# Mutations in a nanobody designed against spectrin beta chain

The starting design is a 125-residue nanobody that sits against a helical stretch of a spectrin beta chain from Rhabditida. All structures and outcomes described here are computed, and none comes from a binding measurement.

Target: MMRRWEDRWEYLQLTRSMRLGDTSDLFRFMIMVRDLLLWMNEVKREMTSQERPKDVSGVELLMNNHQSLKAEIDAREENFNACISLGRDLLNRKHYASSEIEKKLIKLTTERAEMMRRWEDRWEYLQLSEFLIIRNFERTTSQLTEWQ

Starting design: DVQLVESGGGLVNPGGSLRLSCAASGRTFSEHAYGWFRQAPGKEREFVVAILRGGSTVDAVSLEGRFTISRDNAKNTVYLQINSLRPEDTAVYYCASGSPSQNVRRLLVGGADYWGQGTLVTVSS

Backbone model:
Amino acid sequence: MMRRWEDRWEYLQLTRSMRLGDTSDLFRFMIMVRDLLLWMNEVKREMTSQERPKDVSGVELLMNNHQSLKAEIDAREENFNACISLGRDLLNRKHYASSEIEKKLIKLTTERAEMMRRWEDRWEYLQLSEFLIIRNFERTTSQLTEWQ
Amino acid sequence: DVQLVESGGGLVNPGGSLRLSCAASGRTFSEHAYGWFRQAPGKEREFVVAILRGGSTVDAVSLEGRFTISRDNAKNTVYLQINSLRPEDTAVYYCASGSPSQNVRRLLVGGADYWGQGTLVTVSS
Repeated sequence: MMRRWEDRWEYLQLTRSMRLGDTSDLFRFMIMVRDLLLWMNEVKREMTSQERPKDVSGVELLMNNHQSLKAEIDAREENFNACISLGRDLLNRKHYASSEIEKKLIKLTTERAEMMRRWEDRWEYLQLSEFLIIRNFERTTSQLTEWQ
Repeated sequence: DVQLVESGGGLVNPGGSLRLSCAASGRTFSEHAYGWFRQAPGKEREFVVAILRGGSTVDAVSLEGRFTISRDNAKNTVYLQINSLRPEDTAVYYCASGSPSQNVRRLLVGGADYWGQGTLVTVSS
């Protein structure tokens, strides 16, 4: 048992007192974190599904879809900022659940960084795939023109 | 510096499968990109497949996905799985590595910093 009795007592006070203002902000924070984490898991899952492109049209479609996913990520930036700001505000008030709030903030920022790294890795893959497809096409075209 | 040693080449029947190994020496195995190339008699060395530092793989379009690269960081080894072998796959297969700072496109066109000695794969006809 690693937590102090005082930390457990603080948790119990939360469940009993139900102060409207403070518990409302905590509840809203926890919902925002849950929703962002669930959404980030869906985004990461979409980036795991791989179909090998065979031609320029195929790879460009995949690149367009990947850019649309980037736009979806960017559109959520305000949601992240609001969630982080609320969590930090709760920490500054020395909220009784500060340990749990801090854990959620770390999880949120860690998962966002991983999601962005996976987006960048897949983008590099798509660009290199396009490079190889175009290079193969140019070699084939060059071979056809050499026999004249 | 990285040293690469291929193994697993040999004589195989058409339609068979073969796995080549590339043992890599060096402190930064997981930070490198790795690729497989092949050179058939009388032909230029050609790109087969590569694994990027992030774990994604890219392959030559003409090989129709029959070649799969993987790596085992615990064994400092890169593998090439070759399926549905055809007589035209007969070649010397080379393992190649790009340092962390190398442009990956340069690796894919055969400009790798490090090369193995090659292992011969012969597919009987």

Residues are numbered sequentially along each chain, not by an antibody scheme. The binder's CDR2 (Leu52, Ser56, Val58) lies along target Glu124, Tyr125, Leu128 and Leu132, and its Asp59 forms a salt bridge with Arg52 in a target loop. CDR3 (Val104, Arg105, Leu108, Val109) covers target Leu128, Phe131, Leu132 and Arg135. Framework residues Phe47 and Val61 meet target Leu132 and Ile133, respectively.

Each variant is made from the best design so far and compared with it. Mutations always refer to the binder.

## p.Thr57Trp

Thr57 in CDR2 only grazes target Tyr125. Following p.Thr57Trp, the predicted complex is more stable, and the mutation is kept. Trp57 rests against target Arg52 and hydrogen-bonds to it through the backbone, while binder Arg53 gains a salt bridge with target Glu124. The broad indole ring probably offers a good surface for the long arginine side chain.

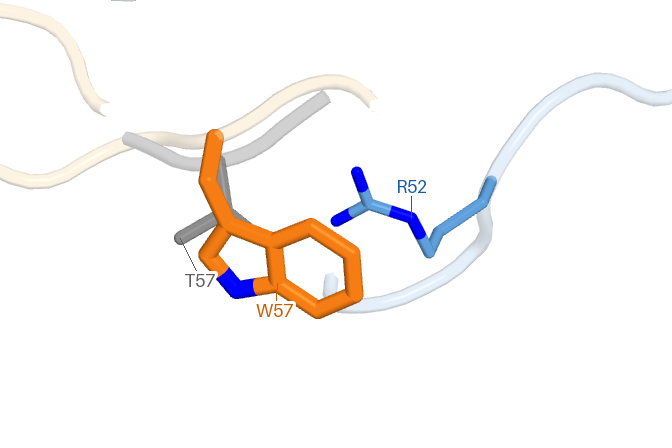
p.Thr57Trp beside target Arg52, with the old side chain gray, the new one orange and the target blue. The close-ups each come from a single predicted structure, whose polar contacts are dashed; the discussion ignores those that don't recur across predictions.

## p.Arg105Thr/p.Leu108Phe

In CDR3, Arg105 touches target Phe131, and Leu108 touches Leu128, Phe131 and Leu132. For this variant, the predicted affinity declines, and it is set aside. Thr105 still meets Phe131, but Phe108 retains only Leu128. Binder Trp57 loses its hydrogen bond, and binder Arg53 switches from target Glu124 to Asp121. A rigid ring may fit the hydrophobic patch poorly, although either mutation could be responsible.

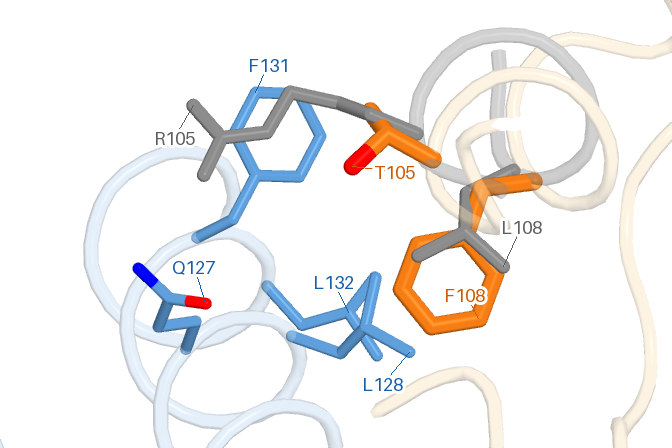
p.Arg105Thr/p.Leu108Phe with target Gln127, Leu128, Phe131 and Leu132.

## p.Trp57Gly/p.Leu108Trp

Trp57 holds target Arg52, and Leu108 covers target Leu128, Phe131 and Leu132. The pair probably leaves the binder binding much less tightly and is dropped. No reliable binding position emerges. Removing the ring at 57 and crowding the patch at 108 could each contribute.

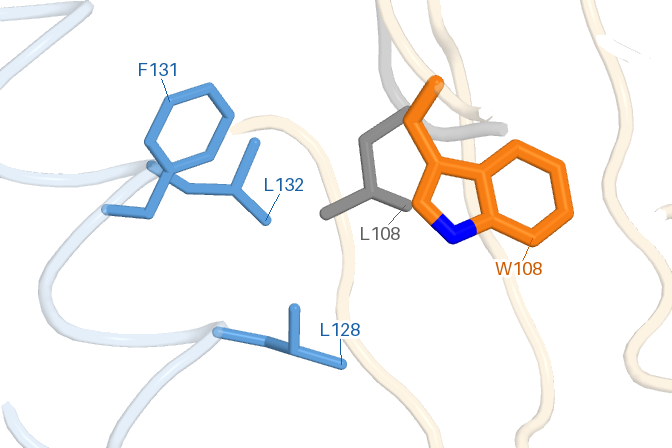
p.Leu108Trp, laid onto the earlier design's pose, with target Leu128, Phe131 and Leu132.

## p.Leu108Ile

Here Leu108, on the same hydrophobic patch, changes alone. Following p.Leu108Ile, the modelled complex is about equally stable, so leucine stays. Ile108 keeps target Leu128 and Leu132 but misses Phe131. An aliphatic side chain of the same size seems sufficient.

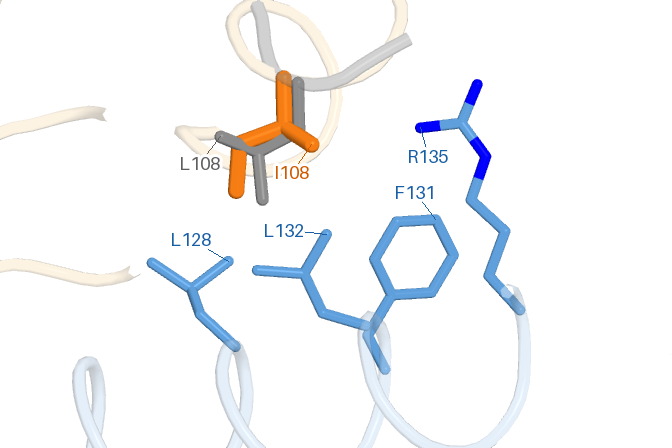
p.Leu108Ile with target Leu128, Phe131, Leu132 and Arg135.

## p.Leu52Lys/p.Gly54Phe

In CDR2, Leu52 lies against target Glu124, Tyr125 and Leu128, while Gly54 skims Arg117 and Asp121. The predicted affinity of this variant falls sharply, and neither mutation is retained. Its placement on the target is uncertain. Lysine may bring a charge too close to target Leu128, or phenylalanine may lack room where glycine sat.

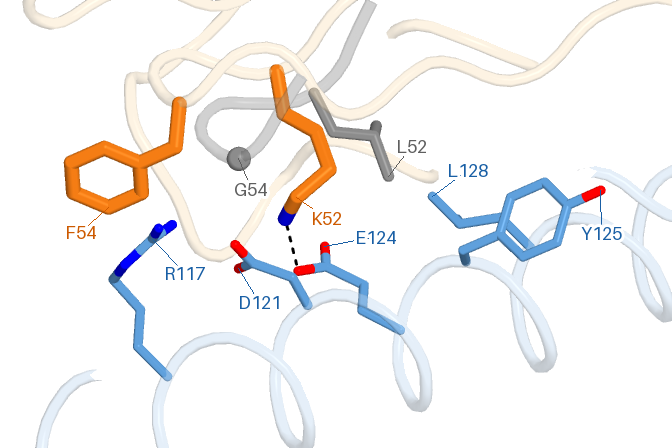
p.Leu52Lys/p.Gly54Phe with target Arg117, Asp121, Glu124, Tyr125 and Leu128.

## p.Val58Phe/p.Val109Ala

Val58 in CDR2 contacts target Tyr125, Leu128 and Leu132, and Val109 in CDR3 contacts Phe131. These mutations are expected to leave the binder binding far less tightly and are discarded. The model cannot dock the variant with confidence. Excess bulk at 58 and lost hydrophobic surface at 109 are both plausible causes.

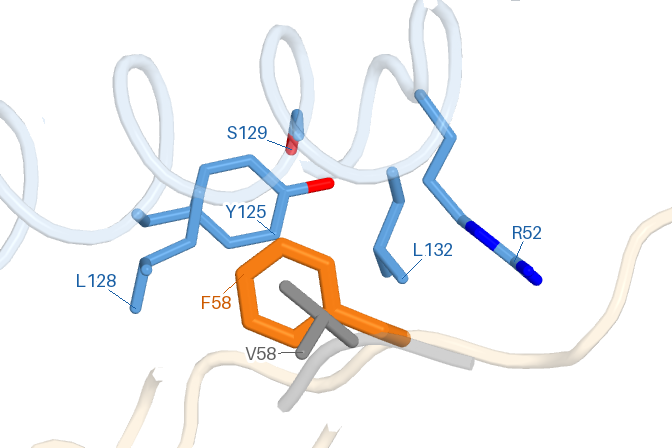
p.Val58Phe with target Arg52, Tyr125, Leu128, Ser129 and Leu132.

## p.Leu108Arg

Leu108 sits among target Leu128, Phe131 and Leu132. Following p.Leu108Arg, the computed complex is much less stable, and leucine remains. No dependable pose is found. This single mutation suggests that the nonpolar patch cannot accommodate a long, charged side chain.

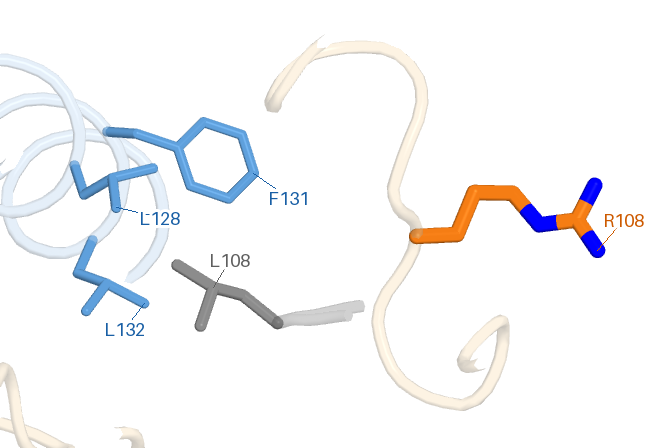
p.Leu108Arg, laid onto the earlier design's pose, with target Leu128, Phe131 and Leu132.

## p.Val58Leu

Val58 rests on target Tyr125, Leu128 and Leu132. For the p.Val58Leu variant, the predicted affinity holds roughly steady, and valine stays. Leu58 additionally reaches target Ser129, but binder Leu52 loses target Glu124 and binder Val61 loses target Ile133. The gain and losses may cancel.

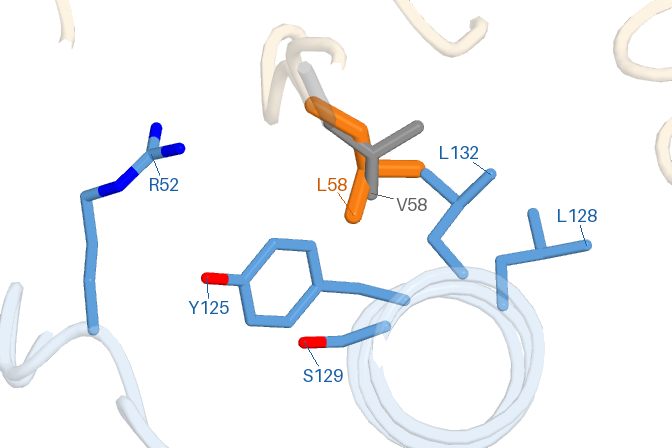
p.Val58Leu with target Arg52, Tyr125, Leu128, Ser129 and Leu132.

## p.Val104Asn

Val104 in CDR3 touches target Leu128. Probably, p.Val104Asn leaves the binder binding more tightly, and it joins p.Thr57Trp in the best design so far. Asn104 lies against target Glu124 and hydrogen-bonds to it, while the salt bridge from binder Arg53 moves from Glu124 to Asp121. An amide can donate a hydrogen bond to a carboxylate, which valine's side chain cannot, and this likely suits the polar edge of the patch.

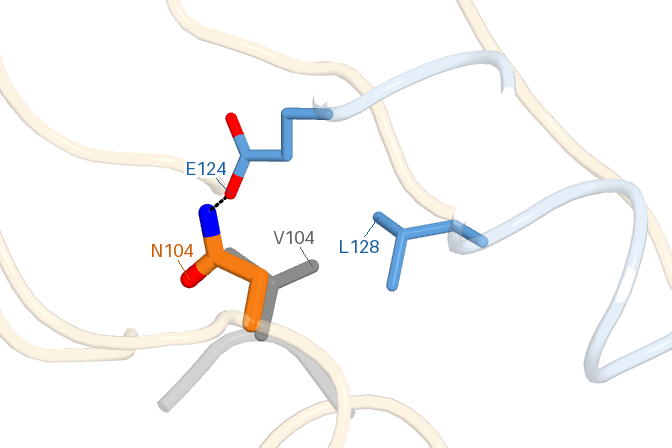
p.Val104Asn with target Glu124 and Leu128.

## p.Leu52Arg/p.Val58Trp

Leu52 contacts target Glu124, Tyr125 and Leu128, and Val58 contacts Tyr125 and Leu132. Following both mutations, the predicted complex is far less stable, and the pair is dropped. The binder has no convincing position on the target. Both replacements are considerably larger and may keep CDR2 from settling onto the helix, but their effects cannot be separated.

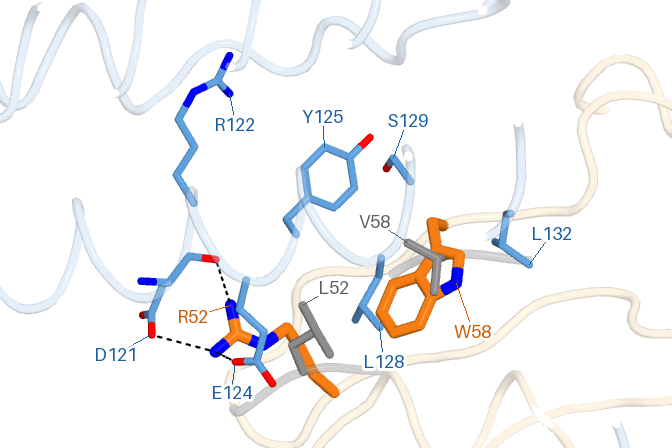
p.Leu52Arg/p.Val58Trp with target Asp121, Arg122, Glu124, Tyr125, Leu128, Ser129 and Leu132.

## p.Gly54Ser/p.Ser56His

In CDR2, Gly54 brushes target Asp121, and Ser56 touches Tyr125. For this variant, the predicted affinity improves greatly, and both mutations are carried forward. Ser54 now rests on Asp121, and His56 spans Asp121, Arg122 and Tyr125. Binder Leu52 loses Tyr125, and binder Arg53 loses its salt bridge. The two polar side chains probably cover this charged part of the helix more fully, though neither can be credited alone.

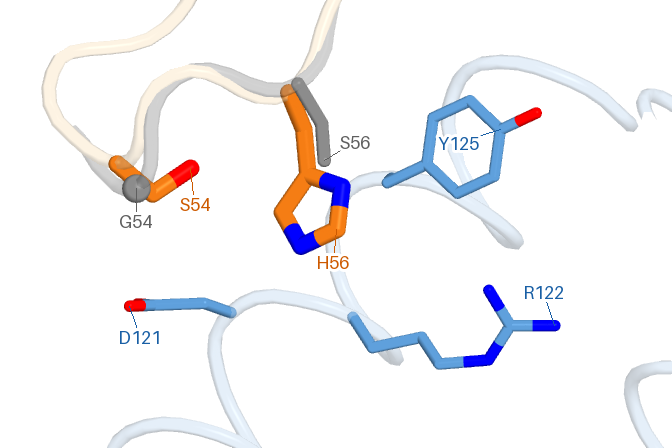
p.Gly54Ser/p.Ser56His with target Asp121, Arg122 and Tyr125.

## p.Leu52Ala/p.Leu108Pro

Leu52 meets target Glu124 and Leu128, and Leu108 meets Leu128, Phe131 and Leu132. Together the mutations probably leave the binder binding much less tightly, and both leucines stay. No trustworthy pose results. Each change shortens a side chain that covers target Leu128, and proline may also distort CDR3.

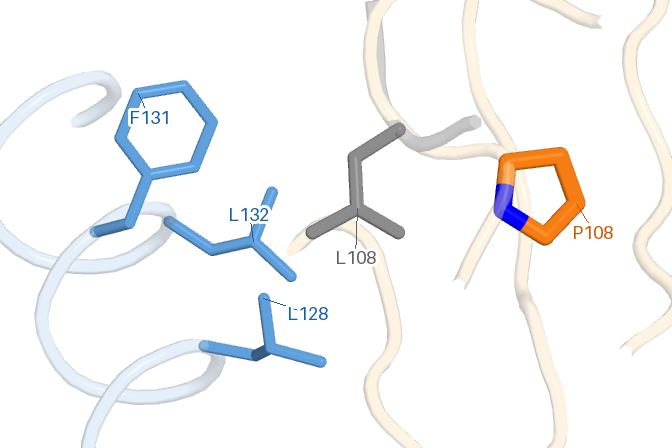
p.Leu108Pro, laid onto the earlier design's pose, with target Leu128, Phe131 and Leu132.

## p.Asp59Trp

Asp59 in CDR2 forms the salt bridge with target Arg52. Following p.Asp59Trp, the modelled complex is less stable, and aspartate is retained. Trp59 leans on Arg52, binder Trp57 shifts its backbone hydrogen bond to target Gln50, and binder Val58 loses target Leu128. Packing apparently does not make up for the lost charge pair.

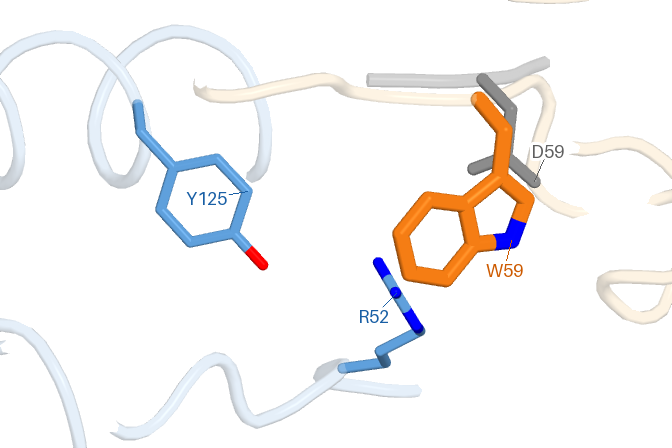
p.Asp59Trp with target Arg52 and Tyr125.

## p.Gly98Leu

Gly98 in CDR3 makes no consistent contact with the target. For the p.Gly98Leu variant, the predicted affinity is essentially unchanged, and glycine stays. Leu98 also makes no lasting contact, which probably explains the small effect. Elsewhere, binder Leu108 gains a backbone hydrogen bond to target Arg135, and binder Asn104 loses target Leu128.

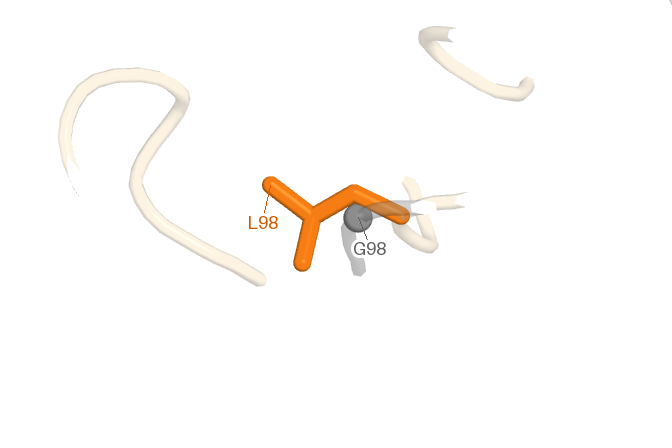
p.Gly98Leu, with no target residue close enough to be drawn.

## p.Arg105Glu

Arg105 lies against target Leu128 and Phe131. Probably, p.Arg105Glu leaves the binder binding about as tightly, and it is not adopted. Glu105 keeps only Phe131. Tolerance of the charge reversal suggests that this position contributes through packing more than charge.

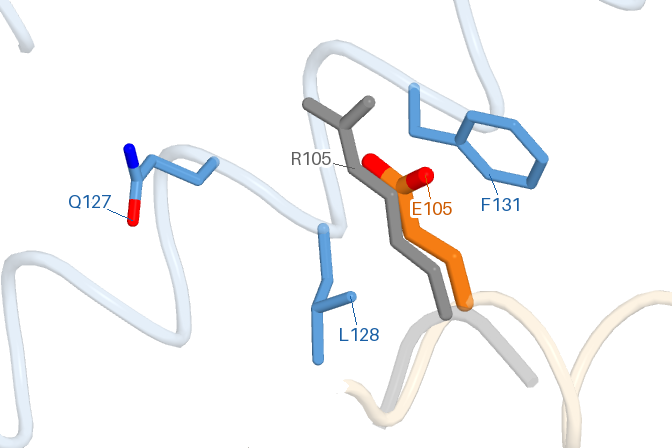
p.Arg105Glu with target Gln127, Leu128 and Phe131.

## p.Leu52Val

Leu52 rests on target Glu124 and Leu128. Following p.Leu52Val, the computed complex is less stable, so leucine remains. Val52 scarcely reaches either residue. Hydrophobicity alone seems insufficient without leucine's extra length.

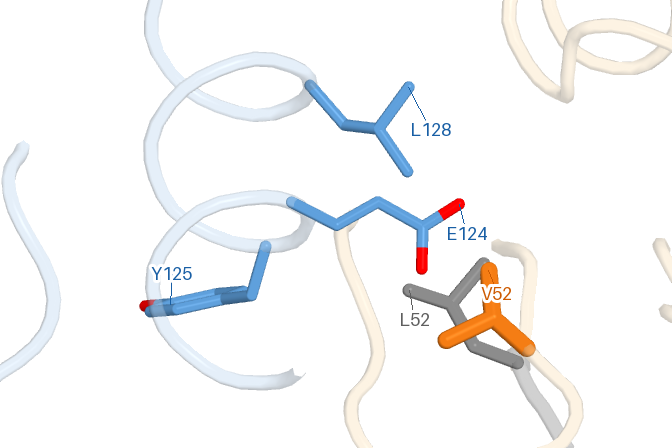
p.Leu52Val with target Glu124, Tyr125 and Leu128.

## p.Ser54Glu

Ser54 sits against target Asp121. For the p.Ser54Glu variant, the predicted affinity declines steeply, and serine stays. Glu54 still touches Asp121, bringing two negative charges together. Binder Arg53 regains a salt bridge with Asp121 but also approaches the positive target Arg117. Binder Leu52 recovers target Tyr125, and binder Asn104 loses target Leu128. Charge repulsion likely outweighs the gains.

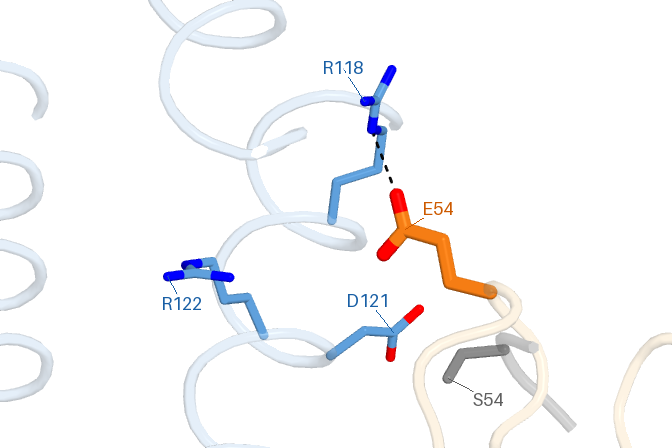
p.Ser54Glu with target Arg118, Asp121 and Arg122.

## The final design

The best design overall carries p.Gly54Ser/p.Ser56His/p.Thr57Trp/p.Val104Asn. It is predicted to bind far more tightly than the starting design, with a confidently modelled interface.

Final design: DVQLVESGGGLVNPGGSLRLSCAASGRTFSEHAYGWFRQAPGKEREFVVAILRSGHWVDAVSLEGRFTISRDNAKNTVYLQINSLRPEDTAVYYCASGSPSQNNRRLLVGGADYWGQGTLVTVSS

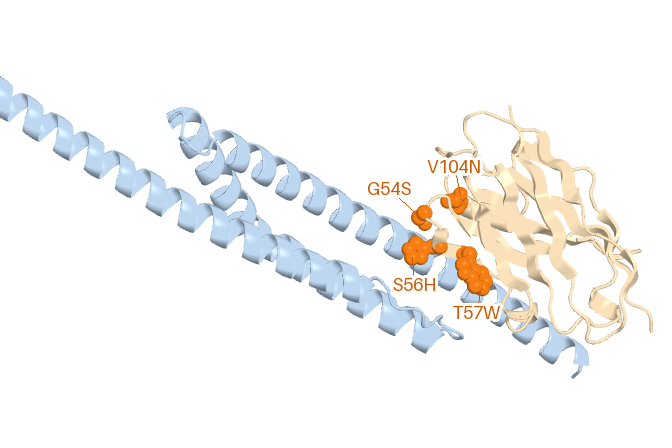
The whole final complex, with the target pale blue, the binder pale orange and the side chains that differ from the start as orange spheres.

## What the target wants from a binder

The predictions favor medium-sized aliphatic side chains over target Tyr125, Leu128, Phe131 and Leu132: leucine at binder position 52, valine or leucine at 58, and leucine or isoleucine at 108. Binder Phe47, Val61 and Val109 extend this hydrophobic surface, though none is tested alone.

Around that core, they favor uncharged polar groups, with binder Ser54 and His56 together near target Asp121, Arg122 and Tyr125, and binder Asn104 hydrogen-bonded to target Glu124. Target Arg52 is best served by tryptophan at 57 and aspartate at 59. Binder positions 98 and 105 appear more forgiving.

The predictions argue against arginine at 108, shortening Leu52, placing a negative charge at 54 and giving up the Asp59 salt bridge. Aromatic residues at 58 or 108 and basic residues at 52 also appear unfavorable, although that evidence comes only from paired mutations.